# Mutating an antibody Fv against an Aphanomyces chromo domain

A site built from short strands and loops poses a mixed chemical problem. Its charged side chains and exposed backbone need polar partners to replace the water they lose on binding, while the hydrophobic groups between them need close nonpolar cover. Here such a site belongs to a chromo domain-containing protein from Aphanomyces, and the binder is an antibody Fv. All structures and binding effects below are model predictions, so experiments might show something different.

Target, possibly one domain of the full protein: MLKVKSIAGHKFVPDVKDFMLEVLWEGSEDIESSWEPLQKLRHECPAVVKNYVEGVKKASEGDALRKAMKQGSAKN

Starting Fv: VH: QVQLQQPGAELVKPGASVRLSCKASGYTFTKYGHYWVRQRPGQGLQSIGGILPRYDKINFNERFKTKATLTVDKSSSIAYLQLNSLTSEDSAVYYCTRLDISFSSQGFQYWGQGTLVTVSA VL: DIQMTQTTSSLSASLGDRVTISCRASQDVSNYVNWYQQKPDGTVKLLIYYANKLHSGVSSRFSGSGSGTDYSLTIKNLEQEDIATYFCQQYRDSSRTFGGGTKLEIK

Folding the sequences together gives this model.
């Protein structure tokens, strides 16, 4: 099973009702990136997600991502 | 190379149901959203809803929640719109369209030719 | 569902003119607005996404602007091929509601 190498970007996707993260996959140079829901990745790959969010240059975007992670947890 | 193929027309009686098909080709079906848009004669575009197979999401415009059922056949790359309890107000062209949620845009870029549904006694 | 209103249902202009088509949302849509062109033969083309970003392959004669609840599409140097109906669409939520459309005619 492919492992996450890194996260290349994010955007909010209303049709998924979540932020989507662009995932670059480890172990194959020819595998296309894919867009995965934040709520899925924060449970599967918490360290990679945390590292990406901490590196987001625009503070307002980083705050929105952190808020979405808290709200996803609170909705349970 | 991206193609969304729809039958040209359907004639149905009031009170009946119809299932419209949209055959996708030239791309990986499950990677994209498959959405439906209605246009009555001389009227504007109305978003019905769509399916994002990769994420198990089904979205509806509130107006169509009880009128329509959305399904897909992943193995055949076909999206379906079923319309129930048809009345003359459902007579319209029904377009299928593809949603790309990639970073470039979140708009309806590719459209089928549309199916003209005529509801008459 | 979020409502999108295009109060001008049709407008007429001359070749070479600059026109602006307005669209108002029933609530803040945070620039999640697309603009589409529907030609008389029924074909639909995405022009603008995220309120002001030009979709790939679209003429720079088209531009979008606005924020909050008020959005506009501007077409400069009108050409015969611009005869069409123009629709805004919100995607702030998944209902993806269209405006009623603005039909552009060229004299």
């Amino acid at each position: 099973m492919l492992k996450v190498k890194s996260i290349a970007g994010h955007k909010f996707v209303p049709d998924v009702k979540d932020f989507m993260l662009e995932v670059l996959w480890e172990g194959s140079e020819d595998i296309e990136s894919s867009w995965e829901p934040l709520q899925k990745l924060r449970h599967e790959c918490p360290a990679v997600v945390k590292n990406y969010v901490e590196g987001v240059k625009k503070a307002s975007e980083g705050d929105a991502l952190r808020k979405a992670m808290k709200q996803g947890s609170a909705k349970n | 190379q991206v193609q969304l193929q729809q039958p040209g027309a359907e004639l149905v009686k009031p009170g009946a149901s119809v299932r419209l098909s949209c055959k996708a080709s030239g791309y990986t079906f499950t990677k994209y959203g498959h959405y439906w848009v209605r246009q009555r004669p001389g009227q504007g575009l109305q978003s019905i809803g769509g399916i994002l197979p990769r994420y198990d999401k089904i979205n509806f415009n509130e107006r169509f929640k009880t009128k329509a059922t959305l399904t897909v056949d992943k193995s055949s790359s076909i999206a379906y719109l079923q319309l129930n309890s048809l009345t003359s107000e459902d007579s319209a062209v029904y377009y299928c369209t593809r949603l790309d949620i990639s970073f470039s845009s979140q708009g309806f870029q590719y459209w089928g030719q549309g199916t003209l549904v005529t509801v008459s006694a | 569902d979020i409502q999108m209103t295009q109060t001008t249902s049709s407008l007429s202009a001359s070749l070479g003119d600059r026109v602006t088509i307005s669209c108002r949302a029933s609530q803040d849509v945070s620039n999640y607005v697309n603009w589409y062109q529907q030609k008389p033969d029924g074909t639909v083309k995405l022009l603008i996404y995220y309120a002001n970003k030009l979709h790939s392959g679209v003429s720079s004669r088209f531009s979008g602007s606005g924020s909050g609840t008020d959005y506009s599409l501007t077409i400069k140097n009108l050409e015969q091929e611009d005869i069409a109906t123009y629709f805004c669409q919100q995607y702030r939520d998944s209902s993806r509601t269209f405006g009623g459309g603005t039909k552009l005619e060229i004299k």

Numbering runs sequentially along each chain and follows no antibody scheme. Each mutant is made from, and compared with, the working design, meaning the best one so far.

## 1. Light-chain Y32H and R92F

Light-chain Y32, in CDR-L1, rests against target F12. R92, in CDR-L3, only grazes target F12 and P14. The double mutant's predicted affinity for the target increases, and it becomes the working design.

H32 has no steady contact and F92 only brushes target P14, while light-chain S94 now lies against target D15. A phenyl ring may suit this nonpolar patch better than a charged arginine, but the contacts explain little and neither mutation is tested alone.

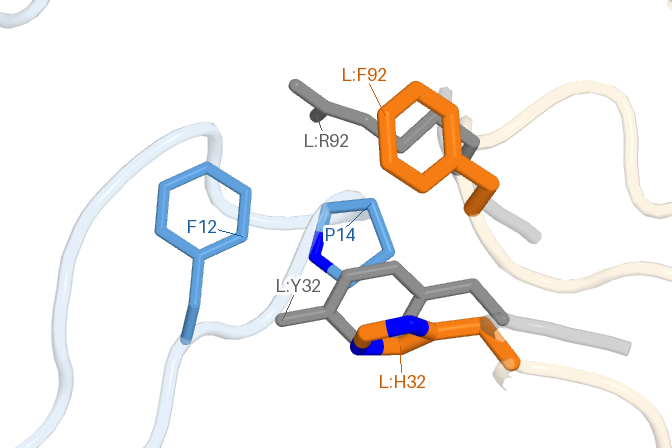
Light-chain R92F and Y32H near target F12 and P14, with old side chains gray, new ones orange and target residues blue. Here and below, any dashes link polar atoms that lie close in one sampled model; only those that persist from model to model count as bonds in the text.

## 2. Heavy-chain N59L and S102Y, light-chain Y91F

Heavy-chain N59, in CDR-H2, sits against target D15 and hydrogen-bonds to its backbone. In CDR-H3, the backbone of S102 bonds to target K11. Light-chain Y91 grazes target P14. In the presence of these mutations, predicted binding appears greatly diminished, and the mutant is dropped.

No reliable placement on the target emerges. Leucine cannot supply the side-chain hydrogen bond of asparagine, and tyrosine may crowd the loop near target K11, though either explanation is conjecture.

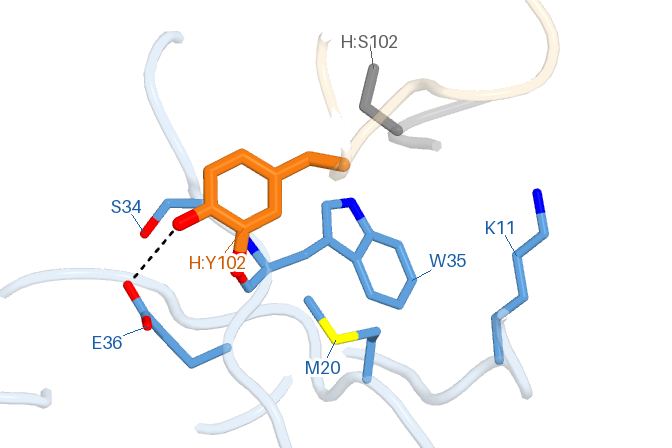
Heavy-chain S102Y with target K11, M20, S34, W35 and E36.

## 3. Heavy-chain Y55Q and I101Y, light-chain S94N

Heavy-chain Y55, in CDR-H2, covers target V16, M20 and P37 and hydrogen-bonds to the backbone of W35. Heavy-chain I101 contacts target V13 and M20, and its backbone bonds to K11. Light-chain S94 touches target D15. With these mutations applied, computed binding is sharply reduced, so the working design stays.

The mutant's position is uncertain. Glutamine lacks the broad ring that covers the hydrophobic patch, and tyrosine may fit poorly into the space isoleucine fills.

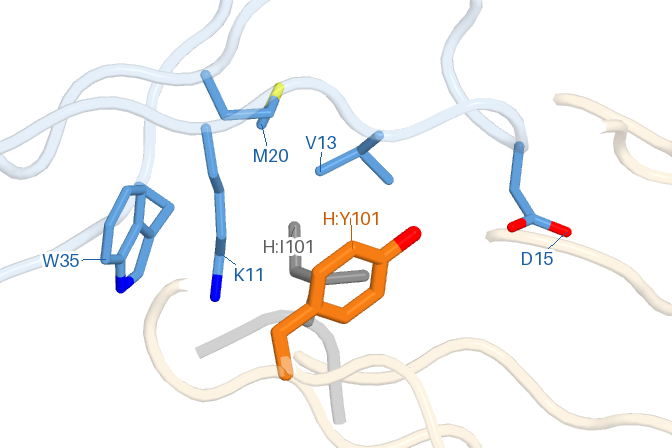
Heavy-chain I101Y, laid onto the earlier design's pose, with target K11, V13, D15, M20 and W35.

## 4. Heavy-chain S104Y, light-chain Y91F

Heavy-chain S104, in CDR-H3, makes only glancing contact with target K11, as light-chain Y91 does with target P14. With this pair, the modelled association seems to hold at about the same level, and the mutations are not carried forward.

Y104 hydrogen-bonds to the backbone of target F12 and lies over V13 and P14, while F91 still grazes P14. Heavy-chain N59 gains a bond to target K17 but loses its packing against D15, and heavy-chain I101 and F103 lose their backbone bonds to target K11. The gains and losses plausibly cancel. Y91F is tolerated here, which points toward the heavy-chain mutations as the trouble in mutant 2.

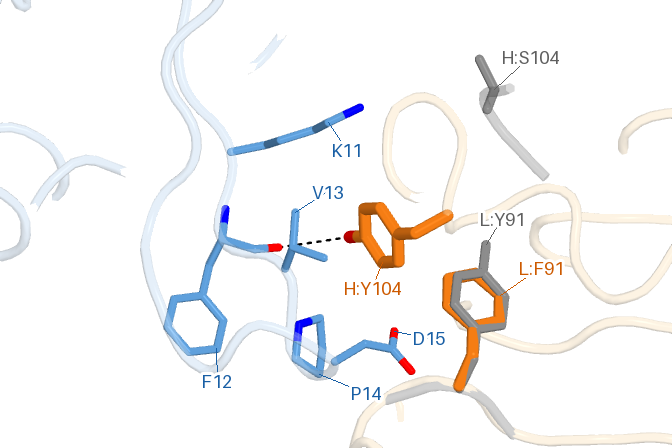
Heavy-chain S104Y and light-chain Y91F, with the old binder laid onto the new pose, near target K11, F12, V13, P14 and D15.

## 5. Light-chain S94T and R96N

Both CDR-L3 residues meet target D15, S94 through close contact and R96 through a salt bridge. The mutant's predicted affinity decreases steeply, and it is set aside.

No dependable complex is obtained. Asparagine is shorter than arginine and neutral, so it probably leaves the carboxylate without its counter-charge. The extra methyl of threonine could also contribute.

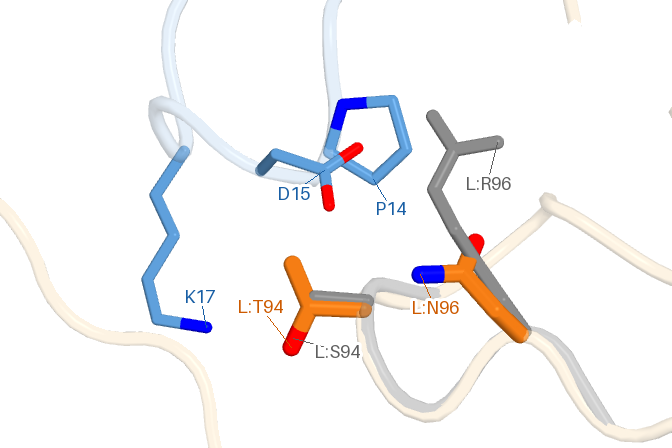
Light-chain S94T and R96N, laid onto the earlier design's pose, with target P14, D15 and K17.

## 6. Heavy-chain Y55R and K57T

Y55 spans target V16, M20 and P37 and bonds to the W35 backbone, while nearby K57 leans on target V16. In the presence of both mutations, modelled binding appears much diminished, and neither is kept.

The binding mode is unresolved. Arginine would bring a charge to a hydrophobic patch and threonine has less reach than lysine, so both may weaken the cover over target V16.

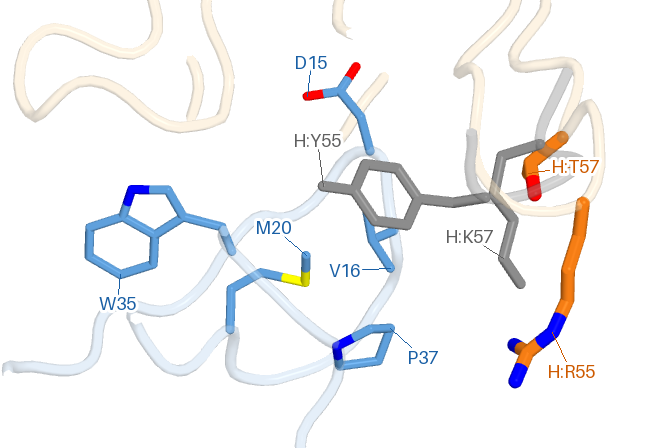
Heavy-chain Y55R and K57T, laid onto the earlier design's pose, with target D15, V16, M20, W35 and P37.

## 7. Heavy-chain Y55W and I101Q

Y55 pairs its hydrophobic contacts with the bond to target W35. I101 touches target V13 and M20 and makes a backbone bond to K11. With these mutations applied, predicted binding is reduced, and the working design stands.

W55 still covers target V16, M20 and P37 but loses the hydrogen bond, and Q101 merely skims target W35. Heavy-chain S102 loses its bond to target K11, Q106 leaves target V13, and R54 comes near the like-charged target K40. New contacts from heavy-chain L52 to target V16 and N59 to target K17 apparently do not compensate. The milder decline than with Y55Q or Y55R suggests that an aromatic ring helps, although the accompanying mutations differ.

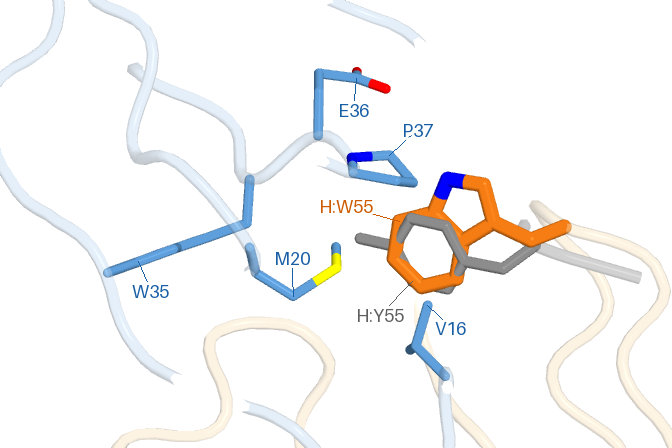
Heavy-chain Y55W with target V16, M20, W35, E36 and P37.

## 8. Heavy-chain K31R and K57I

K31, in CDR-H1, forms a salt bridge with target E32, and K57 lies against target V16. With this pair, the computed association seems to improve, and the mutant becomes the working design.

R31 keeps the salt bridge and adds a hydrogen bond to the backbone of target S33. I57 keeps the V16 contact, and heavy-chain N59 trades its packing against target D15 for a bond to K17. Arginine offers more hydrogen-bond donors than lysine, and isoleucine meets valine without bringing a charge. Either could account for the gain.

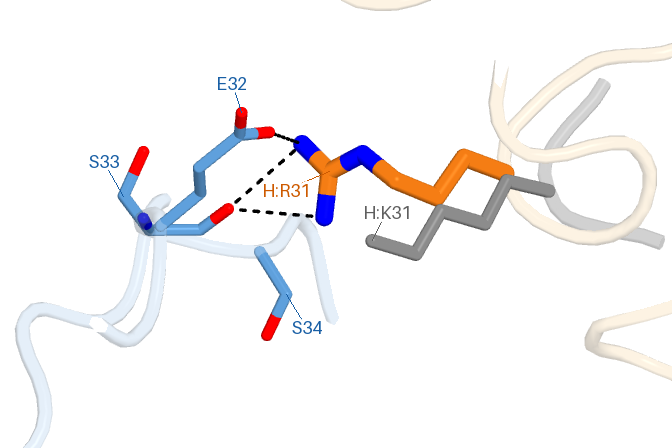
Heavy-chain K31R with target E32, S33 and S34.

## 9. Heavy-chain Y35H and N59D

Y35, in CDR-H1, hydrogen-bonds to target D15, and N59 bonds to the D15 backbone and to target K17. The mutant's predicted affinity decreases heavily, and it is discarded.

The Fv finds no convincing position. Histidine may be too short to replace the tyrosine hydroxyl, while aspartate removes an amide donor and places a negative charge near target D15.

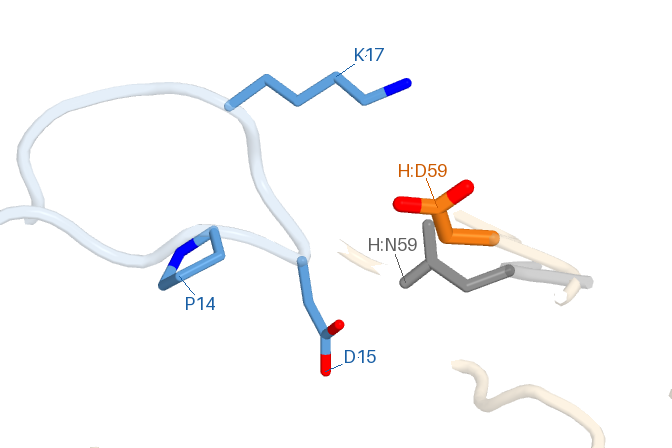
Heavy-chain N59D with target P14, D15 and K17.

## 10. Heavy-chain Y55S, light-chain D93G

Heavy-chain Y55 now contacts target M20 and P37 and still bonds to the W35 backbone. Light-chain D93, in CDR-L3, brushes target P14. In the presence of these mutations, computed binding appears strongly diminished, and both are left behind.

The complex cannot be placed with confidence. Serine retains a hydroxyl but probably lacks the reach and surface of tyrosine, and glycine may loosen CDR-L3.

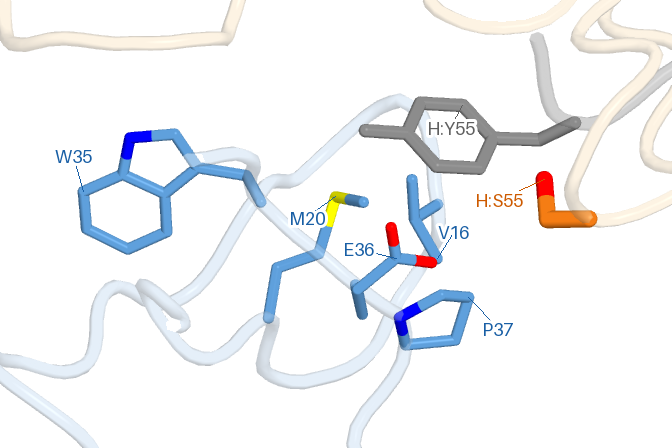
Heavy-chain Y55S with target V16, M20, W35, E36 and P37.

## 11. Heavy-chain I57L, light-chain F92M and S94N

Heavy-chain I57 touches target V16. In the current working design, light-chain F92 rests on target N76 and bonds to it through the backbone, while S94 meets target D15. With the three mutations applied, predicted binding is greatly reduced, and the working design is unchanged.

L57 keeps the V16 contact and N94 lies against target P14 and D15, but M92 loses N76 and only grazes P14. Heavy-chain N59 loses its bond to target K17, and L99 loses contact with target D15. Flexible methionine may replace the ring poorly, and asparagine may disturb the arrangement around D15.

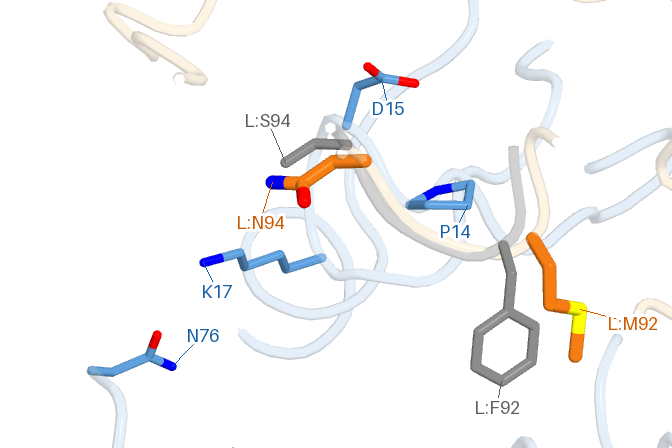
Light-chain S94N and F92M with target P14, D15, K17 and N76.

## 12. Heavy-chain L99R, light-chain D93F

Heavy-chain L99, in CDR-H3, sits against target D15, and light-chain D93 skims target P14. With this pair, the modelled association seems to deteriorate severely, so neither is adopted.

No trustworthy pose results. Arginine looks like a natural partner for aspartate, but target D15 already pairs with light-chain R96, and another long cation may crowd or repel that partner. D93F may share the responsibility.

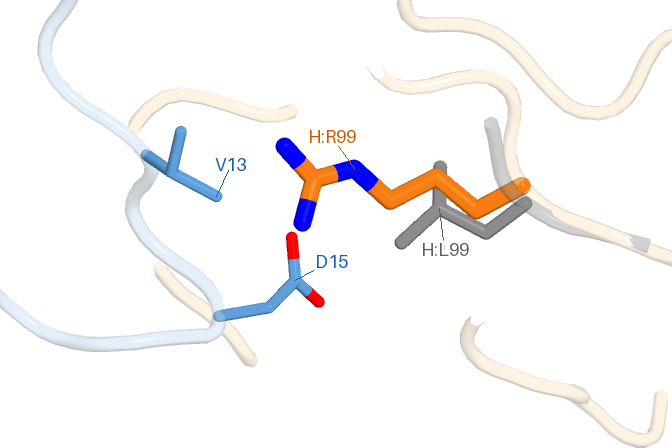
Heavy-chain L99R, laid onto the earlier design's pose, with target V13 and D15.

## 13. Heavy-chain F103Q, light-chain D93Y and R96K

Heavy-chain F103, in CDR-H3, bonds through its backbone to target K11. Light-chain D93 grazes target P14, and R96 forms the salt bridge with target D15. The mutant's predicted affinity decreases sharply, and it is not retained.

Q103 keeps the backbone bond, K96 keeps the salt bridge, and Y93 lightly touches target P14 and N76. These contacts do not explain the drop. Arginine's geometry may matter beyond its charge, or D93 may support the shape of its loop.

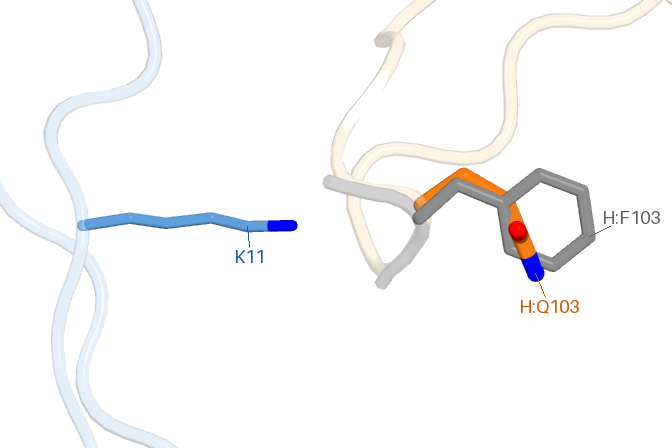
Heavy-chain F103Q with target K11.

## 14. Heavy-chain D56G, F103K and Q106L

D56, in CDR-H2, has no steady target contact. In CDR-H3, F103 makes its backbone bond to target K11, and Q106 bonds to the backbone of target F12. In the presence of these mutations, predicted binding appears enhanced, and this becomes the working design.

G56 remains out of contact, K103 preserves the backbone bond, and L106 only brushes F12. Light-chain S94 no longer presses against target D15. The contacts do not account for the gain, though removing D56 and adding K103 makes the Fv more positive, which might suit the site's acidic residues.

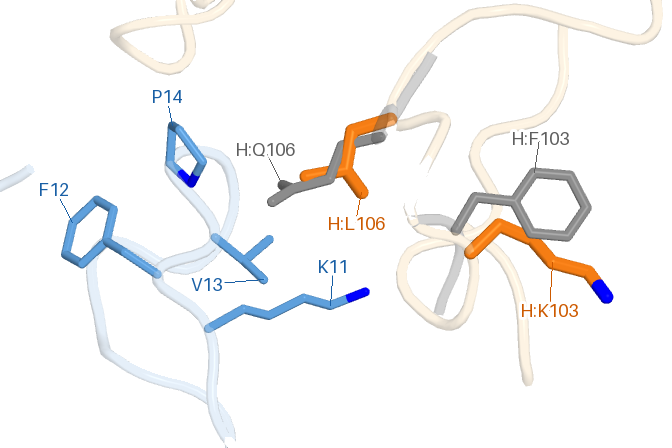
Heavy-chain Q106L and F103K with target K11, F12, V13 and P14.

## 15. Heavy-chain L99K, light-chain S94I

Heavy-chain L99 contacts target D15, while light-chain S94 lies loosely beside target P14, D15 and K17. With these mutations applied, computed binding is drastically reduced, and the working design stays.

The placement is unreliable. As with L99R, a cation may fit poorly beside the existing salt bridge, and isoleucine may be too bulky at light-chain position 94.

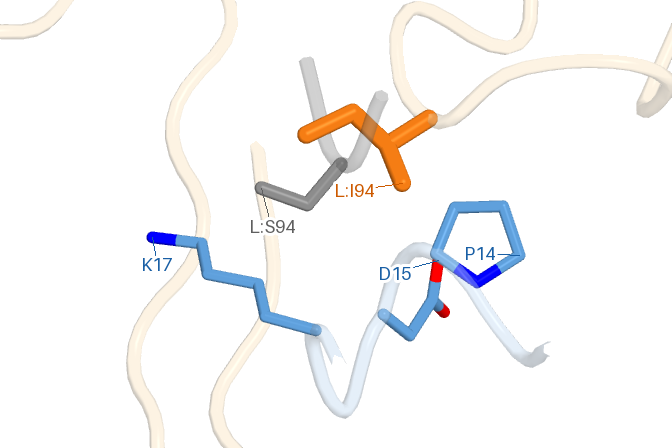
Light-chain S94I with target P14, D15 and K17.

## The resulting design

Mutant 14 is the best overall, with a confidently modelled interface and predicted binding far better than the start. It carries heavy-chain K31R, D56G, K57I, F103K and Q106L, plus light-chain Y32H and R92F.

Final Fv: VH: QVQLQQPGAELVKPGASVRLSCKASGYTFTRYGHYWVRQRPGQGLQSIGGILPRYGIINFNERFKTKATLTVDKSSSIAYLQLNSLTSEDSAVYYCTRLDISKSSLGFQYWGQGTLVTVSA VL: DIQMTQTTSSLSASLGDRVTISCRASQDVSNHVNWYQQKPDGTVKLLIYYANKLHSGVSSRFSGSGSGTDYSLTIKNLEQEDIATYFCQQYFDSSRTFGGGTKLEIK

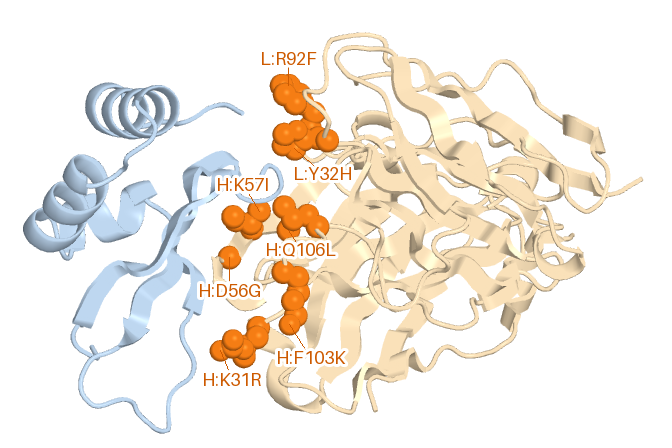
The whole final complex, with the target pale blue, the binder pale orange and side chains that differ from the start as orange spheres.

## What this target wants from a binder

The predictions favor a closely fitted surround for target D15: a salt bridge from light-chain R96, hydrogen bonds from heavy-chain Y35 and N59, and nonpolar contact from heavy-chain L52 and L99. Target M20 and P37 appear best served by heavy-chain Y55, which also bonds to the W35 backbone. Branched hydrophobic side chains at heavy-chain I57 and I101 cover target V16 and V13.

Target K11 takes backbone bonds from heavy-chain positions 101 and 103, and the latter makes its bond as phenylalanine, glutamine or lysine. The acidic edge suits cations, with heavy-chain R31 meeting target E32 and R54 meeting S34 and E36. Light-chain H32 and F92 supply rings and hydrogen bonds at target N76.

The predictions disfavor replacing heavy-chain Y55, N59 or I101, putting a cation at heavy-chain 99, enlarging light-chain S94, and changing light-chain D93 or R96. Each of these changes comes with other mutations, so the individual warnings are inferences. Added contacts also appear to bring little when existing backbone bonds are lost along the way.